The target, an AIG2 family protein from Desulfovibrio, has this sequence: MSSPFRLFVYGTLKQGGEYHDRFCSDAVAVIPCLVQGRIFERPEGYPTLFVPPGIILAHGTADREADAARCNDPVPPHLSPQSYLEACPPWGHVFGQLMLFRKALPHMERLDALEDFFPGKPSMYERVLVPVWSQGQLLASWTYVSPHSHRFESDCRT

The starting design, a 65-residue minibinder, has this sequence: MTEEERRRVEELSRDLRLIMKTLTGNMNLDDAVALLKSQGATDEMLAAIRRENPEEFAELERRRR

This is the structural model for those sequences.
């Protein structure tokens, strides 16, 4: 009896990407969407997402069922769909796909393993809950980001 | 187009301009069309959005994959 969850993807897990069919074929919907952030290319050629620390709604834990249920959390009211389209340097918008899964398990476990996310331990990527701009509204969705996003300082001066 | 559809064209055009202003991810023309269609844009509305935003669409064309 696993909870549904949402996942934002921007690289090899996108529909048509290298790993999509292996890890995301059970998605019941794939929807174009945006997240605030930046992509930096790693030396290995893999894009890595960095997000503003202020939009992180939750950090991933070992309790994946509880994490999946957090997709029902309301996006904070000070973040409107319109204001979300106005990013401040160094942040911008990253295009990707919002994927809907009927059941979080075993998909979250498989995705965490793929991304080398180890809750509470040093990890290659961290799973975080962020607002995703989709179909004119903001929805809470999990995504994998650099664990170093908190080191970016946003300059919101225009 | 209906008056309602014209208002949607204006809204979608504004959203596209805001998105393109600070886009840091790779979004090509096909991605942008999919995004606009997911927002309810018809083919007629897309043609209007393209006419109103020629510089944005020229940039999306340059980003072909």
């Amino acid at each position: 009896m696993s909870s549904p969850f949402r996942l934002f993807v921007y690289g090899t897990l996108k529909q048509g990407g290298e790993y999509h069919d292996r890890f995301c074929s059970d998605a019941v919907a794939v929807i174009p969407c945006l997240v605030q952030g930046r992509i930096f290319e790693r030396p290995e050629g893999y894009p890595t997402l960095f997000v503003p620390p202020g939009i992180i709604l939750a950090h991933g834990t070992a309790d994946r069922e509880a994490d999946a249920a957090r997709c029902n959390d309301p996006v904070p009211p000070h973040l409107s769909p319109q204001s979300y389209l106005e990013a401040c340097p160094p942040w911008g918008h990253v295009f990707g796909q919002l994927m809907l899964f009927r059941k979080a398990l075993p998909h979250m476990e498989r995705l965490d393993a793929l991304e080398d996310f180890f809750p509470g331990k040093p990890s290659m990527y961290e799973r975080v809950l962020v607002p995703v701009w989709s179909q004119g509204q903001l929805l809470a969705s999990w995504t994998y980001v650099s664990p170093h996003s908190h080191r970016f300082e946003s300059d919101c001066r225009t | 187009m209906t008056e309602e559809e014209r208002r949607r064209v204006e809204e979608l055009s504004r959203d596209l301009r805001l998105i393109m202003k600070t886009l840091t991810g790779n979004m090509n023309l096909d991605d942008a069309v999919a995004l606009l269609k997911s927002q309810g844009a018809t083919d007629e509305m897309l043609a209007a959005i393209r006419r109103e935003n020629p510089e944005e669409f020229a940039e999306l064309e340059r980003r072909r994959r």

The site spans the target's strand residues Pro32, Leu34, Arg38, His93, Phe95 and Trp133, with helical Leu85 and nearby loops. The binder meets it with two helices and their connecting loop. Structures and binding effects alike are computed, not measured, and may be mistaken.

Every replacement is in the binder. Each mutant is built on and compared with the reference, the best design so far.

Q: Asp31 and Gln39, in helix 2, touch target Phe95 and Trp133 respectively, and Gln39 also hydrogen-bonds to the backbone of target Gln135 and Gly136. Is there any binding penalty from Asp31 to Asn with Gln39 to Glu?

A: Yes, a large predicted penalty. The mutant cannot be placed reliably on the target. Both replacements alter charge, and either could be responsible.

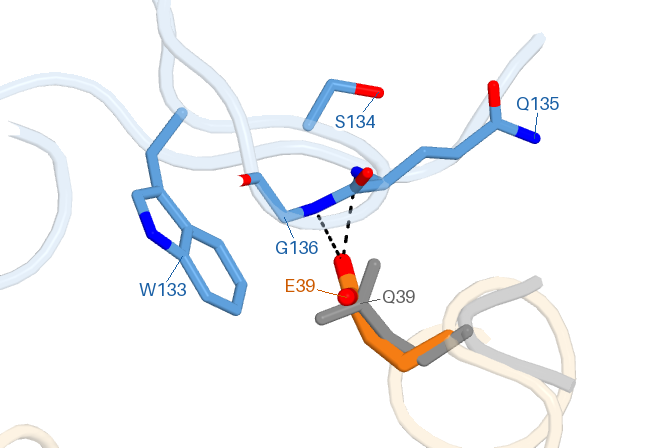
Gln39 to Glu near target Trp133, Gln135 and Gly136, with the old side chain gray, the new orange and target residues blue. Dashes in these pictures mark polar contacts in a single prediction; only those that persist from model to model count as bonds in the text.

Q: In the loop, Met27 rests on target Phe95, while Asn28 has no lasting contact. Can I order Met27 to Phe with Asn28 to Thr without worrying about binding?

A: No, binding likely drops. Phe27 still meets target Phe95. The rigid ring may fit less well than flexible methionine, or Thr28 may disturb the loop.

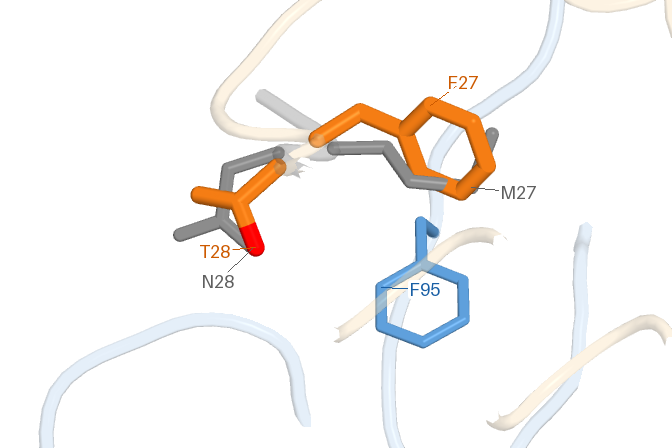
Met27 to Phe and Asn28 to Thr, with target Phe95.

Q: Gln39 lies against target Trp133 and Gln135 and makes two hydrogen bonds to the target backbone. Is Gln39 to Asn good or bad for binding?

A: Neither, by prediction. The shorter amide keeps the packing and the bond to target Gly136, so the lost bond to target Gln135 seems dispensable.

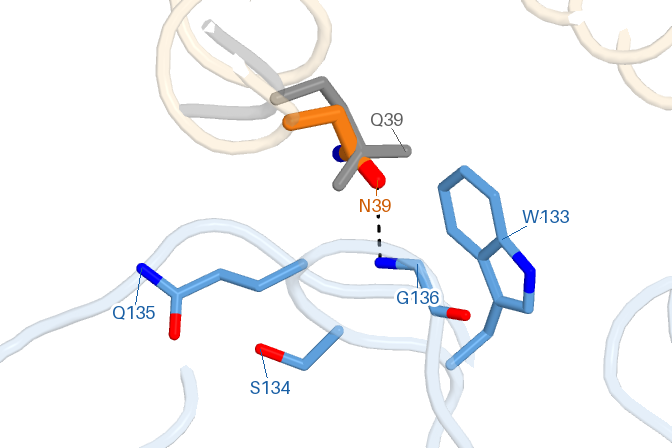
Gln39 to Asn beside target Trp133 through Gly136.

Q: Asp31 touches target Phe95, and Ser38, also in helix 2, touches target Pro32. Would Asp31 to Ser with Ser38 to Glu hurt binding?

A: Yes, it is predicted to hurt badly. Ser31 still touches target Phe95, while Glu38 adds contact with target Ile31 and a hydrogen bond to target Gln135. These contacts do not explain the loss, though Asp31 is again among the residues replaced.

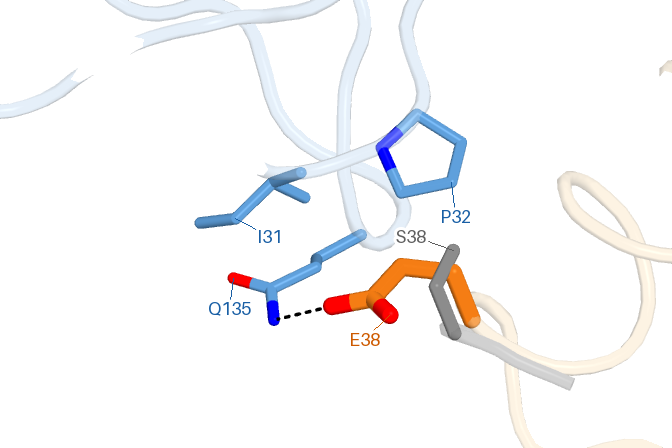
Ser38 to Glu with target Ile31, Pro32 and Gln135.

Q: Ile19, in helix 1, sits among target Leu34, Leu85 and Trp133, and Ala34, in helix 2, grazes target Pro32. True or false: Ile19 to Phe with Ala34 to Gly would outbind the reference.

A: False, it is predicted to fall far short. The partners stay the same. The ring may crowd this hydrophobic patch, or glycine may loosen the helix.

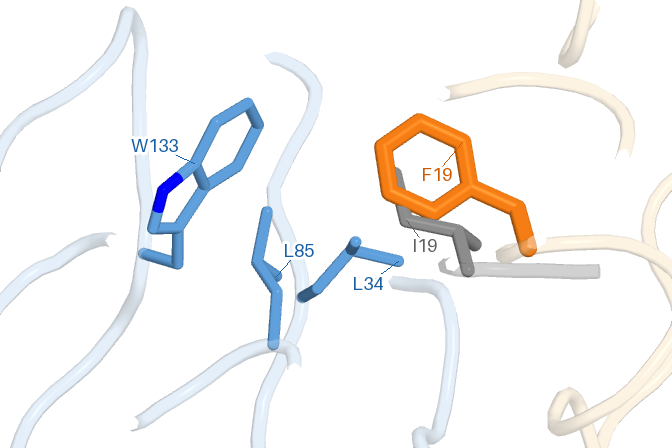
Ile19 to Phe among target Leu34, Leu85 and Trp133.

Q: Asp31 lies against target Phe95. Would you expect Asp31 to Ile alone to destabilise the complex?

A: Yes, severe destabilisation is predicted, and no trustworthy binding pose emerges. An aromatic neighbour might seem to invite a hydrophobic residue, but all three mutants lacking Asp31 fare poorly, suggesting that its charge or shape matters.

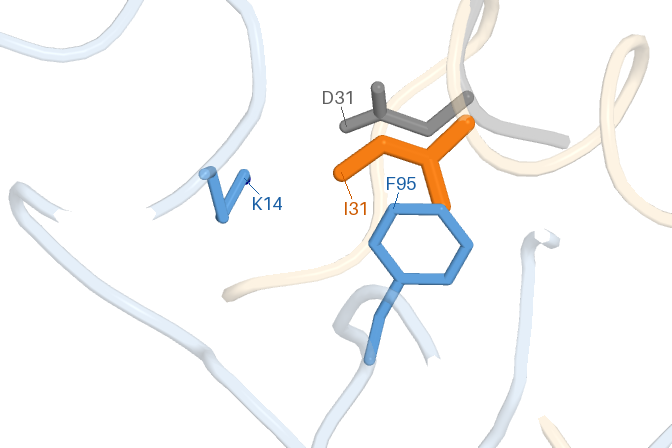
Asp31 to Ile, laid onto the reference pose, with target Lys14 and Phe95.

Q: Ser38 rests on target Pro32. Is there any binding penalty from Ser38 to Ala?

A: None is predicted, and no bonus either. Alanine keeps that contact, and binder Leu35 now reaches target Phe95. The serine hydroxyl appears unnecessary.

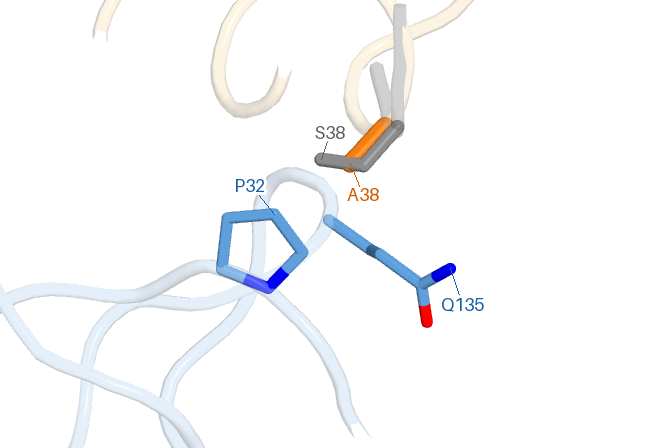
Ser38 to Ala near target Pro32 and Gln135.

Q: Thr2 has no steady contact, while loop residue Thr24 touches target Arg38 and Gly92 and hydrogen-bonds to the backbone of target His93. Can I order Thr2 to Ser with Thr24 to Asp without risking binding?

A: Yes, binding should hold steady. Asp24 forms a salt bridge with target Arg38 and bonds to the backbone of target Ile39, but loses target Gly92 and one of two bonds to target His93. Gains and losses may cancel.

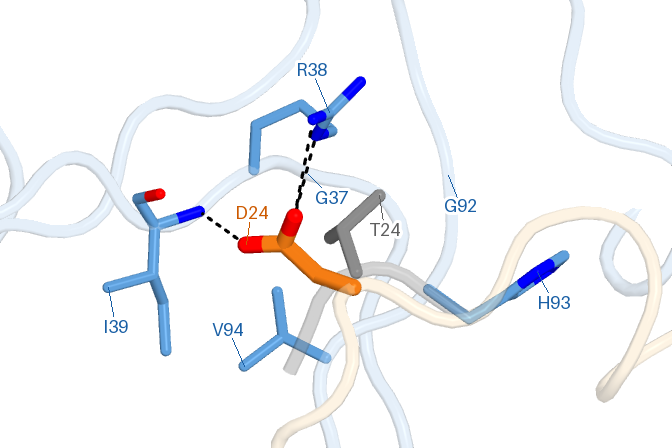
Thr24 to Asp with target Arg38, Ile39, Gly92 and His93.

Q: Leu18, in helix 1, presses against target Leu85 and Glu86. Is Leu18 to Phe good or bad for binding?

A: Bad, by prediction. The ring touches target Glu86 but not Leu85, so it probably gives up a useful hydrophobic contact.

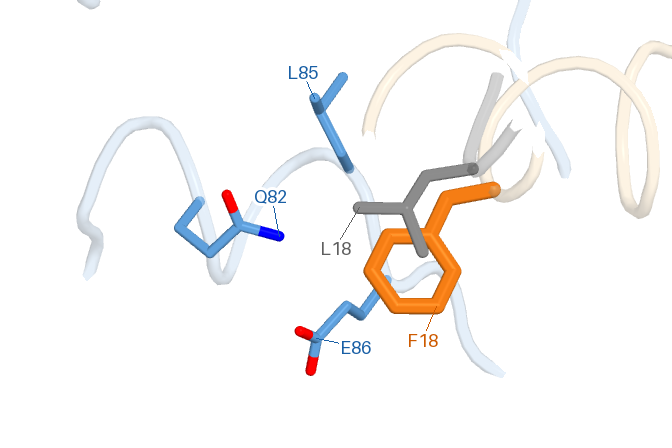
Leu18 to Phe near target Gln82, Leu85 and Glu86.

Q: Loop residue Gly25 makes no regular contact with the target. Would Gly25 to Asp hurt binding?

A: No, it should actually help, and this mutant becomes the reference. Asp25 has no steady partner in this model either, though binder Thr22 now packs against target His93. Replacing flexible glycine may settle the loop.

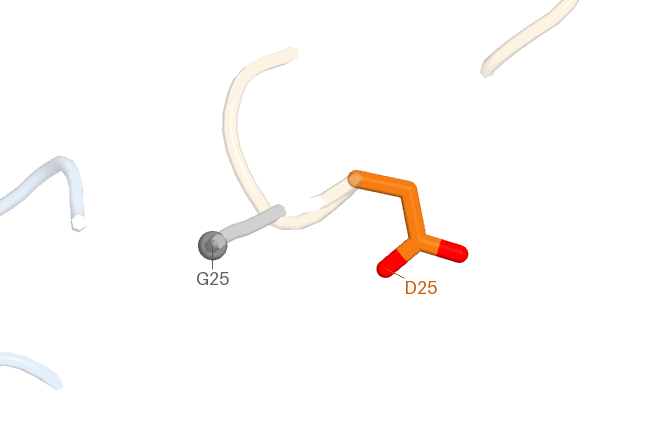
Gly25 to Asp, with the old binder laid onto the new pose and no target residue near enough to draw.

Q: In the new reference, loop residue Asn26 packs against target Phe95 and hydrogen-bonds to its backbone. True or false: Asn26 to Ser would outbind the reference.

A: False, it is expected to bind far worse. Serine keeps the bond but loses the packing, and binder Thr22 stops packing against target His93. The bond alone seems insufficient.

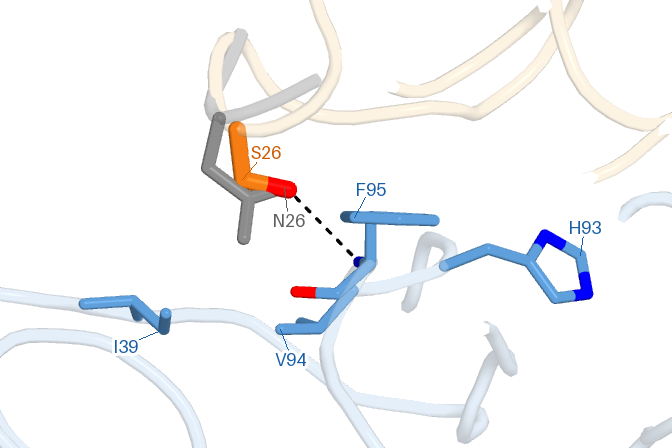
Asn26 to Ser with target Ile39, His93, Val94 and Phe95.

Q: Starting from the same contacts with target Phe95, would you expect Asn26 to Tyr to destabilise the complex?

A: Yes, the complex is likely much less stable. Tyrosine loses the hydrogen bond and only brushes target Phe95. Asparagine probably has the size to pack and bond at once.

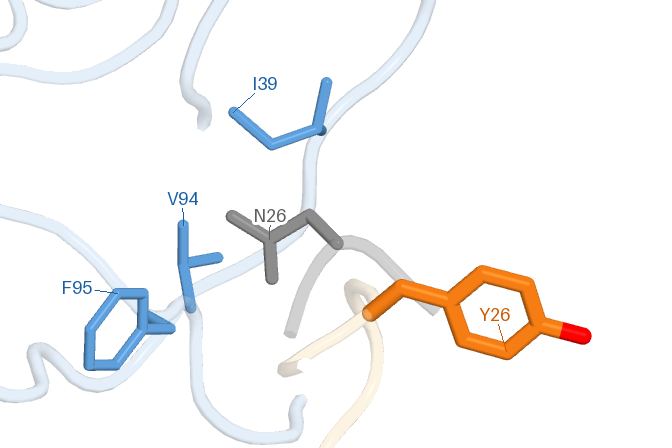
Asn26 to Tyr with target Ile39, Val94 and Phe95.

Q: Asp15, in helix 1, touches target Leu85. Is there any binding penalty from Asp15 to Val?

A: Yes, a penalty is predicted. Valine adds contact with target Trp133, but binder Ile19 loses target Leu85. A hydrophobic residue here may disturb how the helix sits.

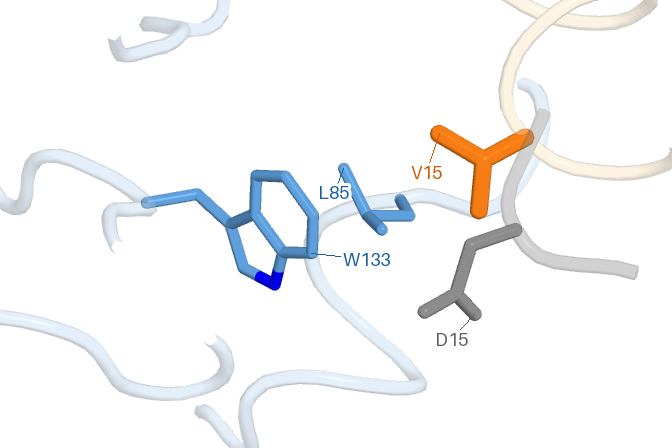
Asp15 to Val beside target Leu85 and Trp133.

Q: Thr24, now next to Asp25, touches target Arg38 and pairs its backbone with target His93. Can I order Thr24 to Asp alone without losing binding?

A: No, binding likely drops. The salt bridge to target Arg38 forms again, but binder Thr22 loses its packing on target Gly92 and His93. The earlier, neutral mutant had Gly25 and Ser2, so perhaps two adjacent aspartates strain the loop.

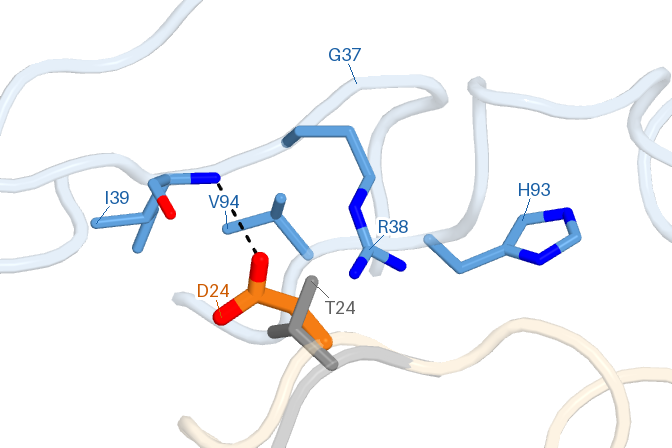
Thr24 to Asp with target Arg38, Ile39, His93 and Val94.

Q: Ile19 currently touches target Leu34 and Leu85, and loop residue Leu23 touches target His93 and Val94. Is Ile19 to Val with Leu23 to Thr good or bad for binding?

A: Good, by prediction, and both replacements enter the reference. Val19 keeps both partners and adds target His93. Thr23 touches target Arg38 and pairs its backbone with target His93, as Thr24 did before. Smaller side chains may let the loop reseat, though neither replacement can be credited separately.

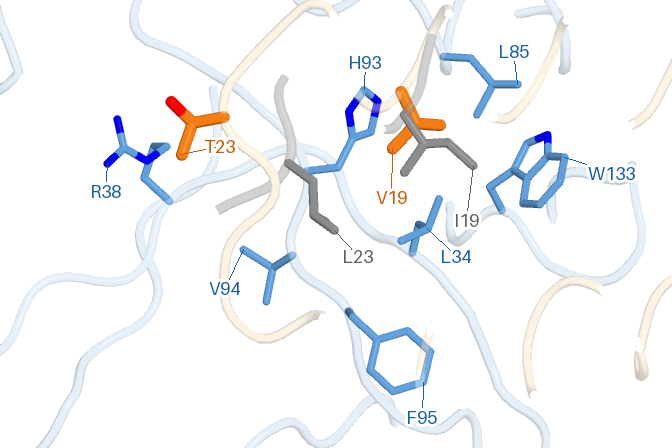
Ile19 to Val and Leu23 to Thr with target Leu34, Arg38, Leu85 and His93.

Q: Asp15 touches target Leu85, and Leu35, in helix 2, nestles against target Pro32, Cys33, Leu34 and Trp133. Would Asp15 to Ser with Leu35 to Asn hurt binding?

A: Yes, it is predicted to hurt greatly, leaving no dependable pose. A polar amide on that hydrophobic patch is a plausible cause, but losing Asp15 may contribute.

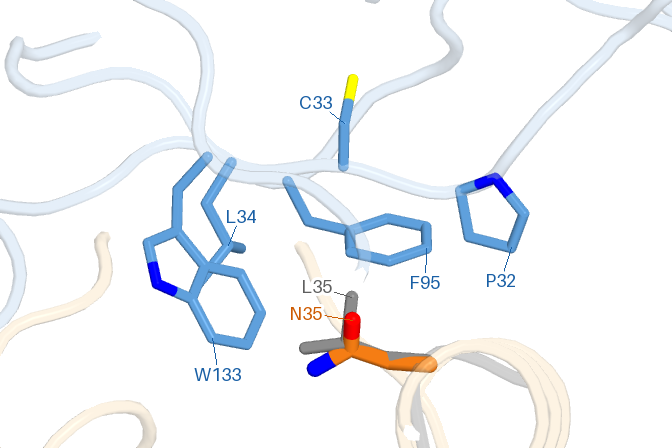
Leu35 to Asn with target Pro32, Cys33, Leu34, Phe95 and Trp133.

Q: Leu35 occupies that same patch, while Ser38 touches target Pro32 and bonds through its backbone to target Gln135. True or false: Leu35 to Phe with Ser38 to Ala would outbind the reference.

A: False, it is predicted to bind much worse. Phe35 trades target Cys33 for Phe95, and helix 1 loses contacts with target Leu85 and Glu86. Ala38 keeps its contacts and was harmless earlier, so the bulky ring is the likelier cause.

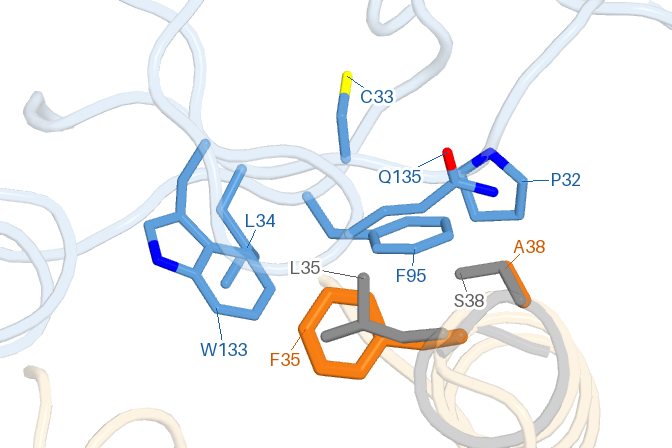
Leu35 to Phe and Ser38 to Ala with target Pro32, Leu34, Phe95, Trp133 and Gln135.

Q: Thr23 touches target Arg38 and pairs its backbone with target His93. Would you expect Thr23 to Ala to destabilise the complex?

A: No, the complex is likely stabilised, and Ala23 joins the reference. The contacts are unchanged and so do not explain the gain, though a small side chain may make backbone pairing easier.

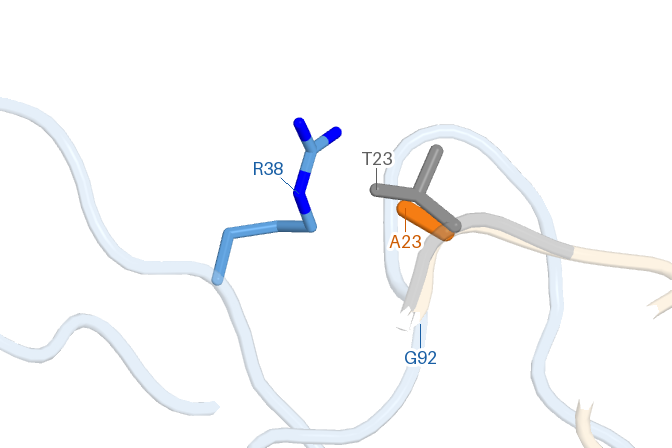
Thr23 to Ala near target Arg38 and Gly92.

Q: Asp15 still rests on target Leu85. Is there any binding penalty from Asp15 to Met?

A: Yes, the prediction is a penalty. The binder shifts, with Met15 reaching target Leu34 and Trp133, while Val19 loses target Leu85 and His93. As with valine, new hydrophobic contact seems to come at the expense of position 19.

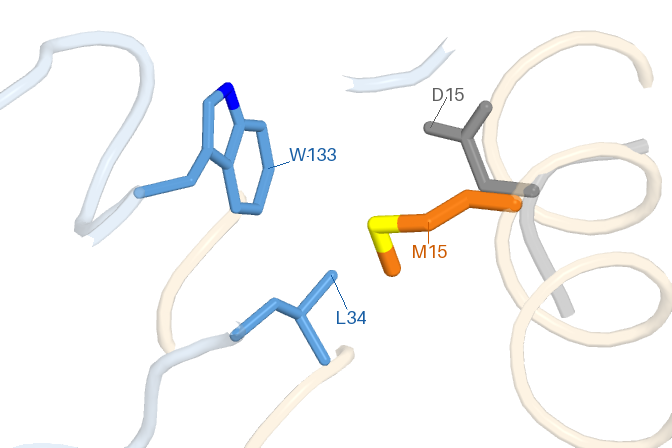
Asp15 to Met with target Leu34 and Trp133, the old binder laid onto the new pose.

The best design carries Ile19 to Val, Leu23 to Ala and Gly25 to Asp, and is predicted to bind far better than the start, with a confidently modelled interface. Its sequence is: MTEEERRRVEELSRDLRLVMKTATDNMNLDDAVALLKSQGATDEMLAAIRRENPEEFAELERRRR

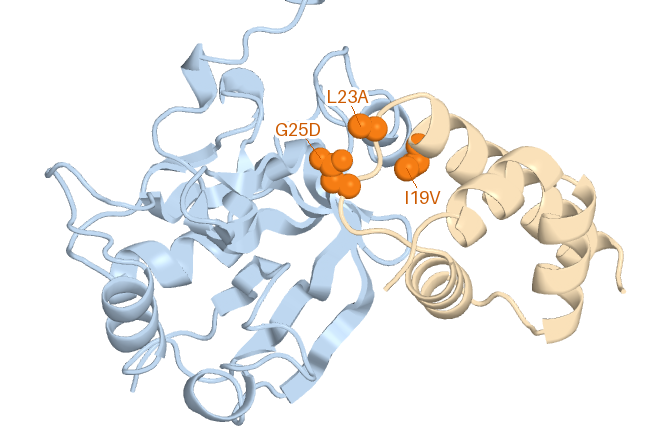
The final complex, with the target pale blue, the binder pale orange and side chains that differ from the start as orange spheres.

For this target, the predictions favor moderately sized aliphatic side chains on the helices: Leu18 and Val19 against target Leu85, and Leu35 against target Pro32, Leu34 and Trp133. In the loop they favor a small residue at 23, pairing its backbone with target His93, and aspartate at 25, which in the final model forms a salt bridge with target Arg38 and backbone bonds with target His93 and Phe95. Around target Phe95, they favor keeping Asn26, Asp31 and probably Met27. Position 38 tolerates serine or alanine, and 39 either amide.

The predictions argue against hydrophobic replacements for Asp15 or Asp31, a second aspartate at 24, and aromatic rings at these contact positions, although the rings at 19, 27 and 35 appear only in paired replacements.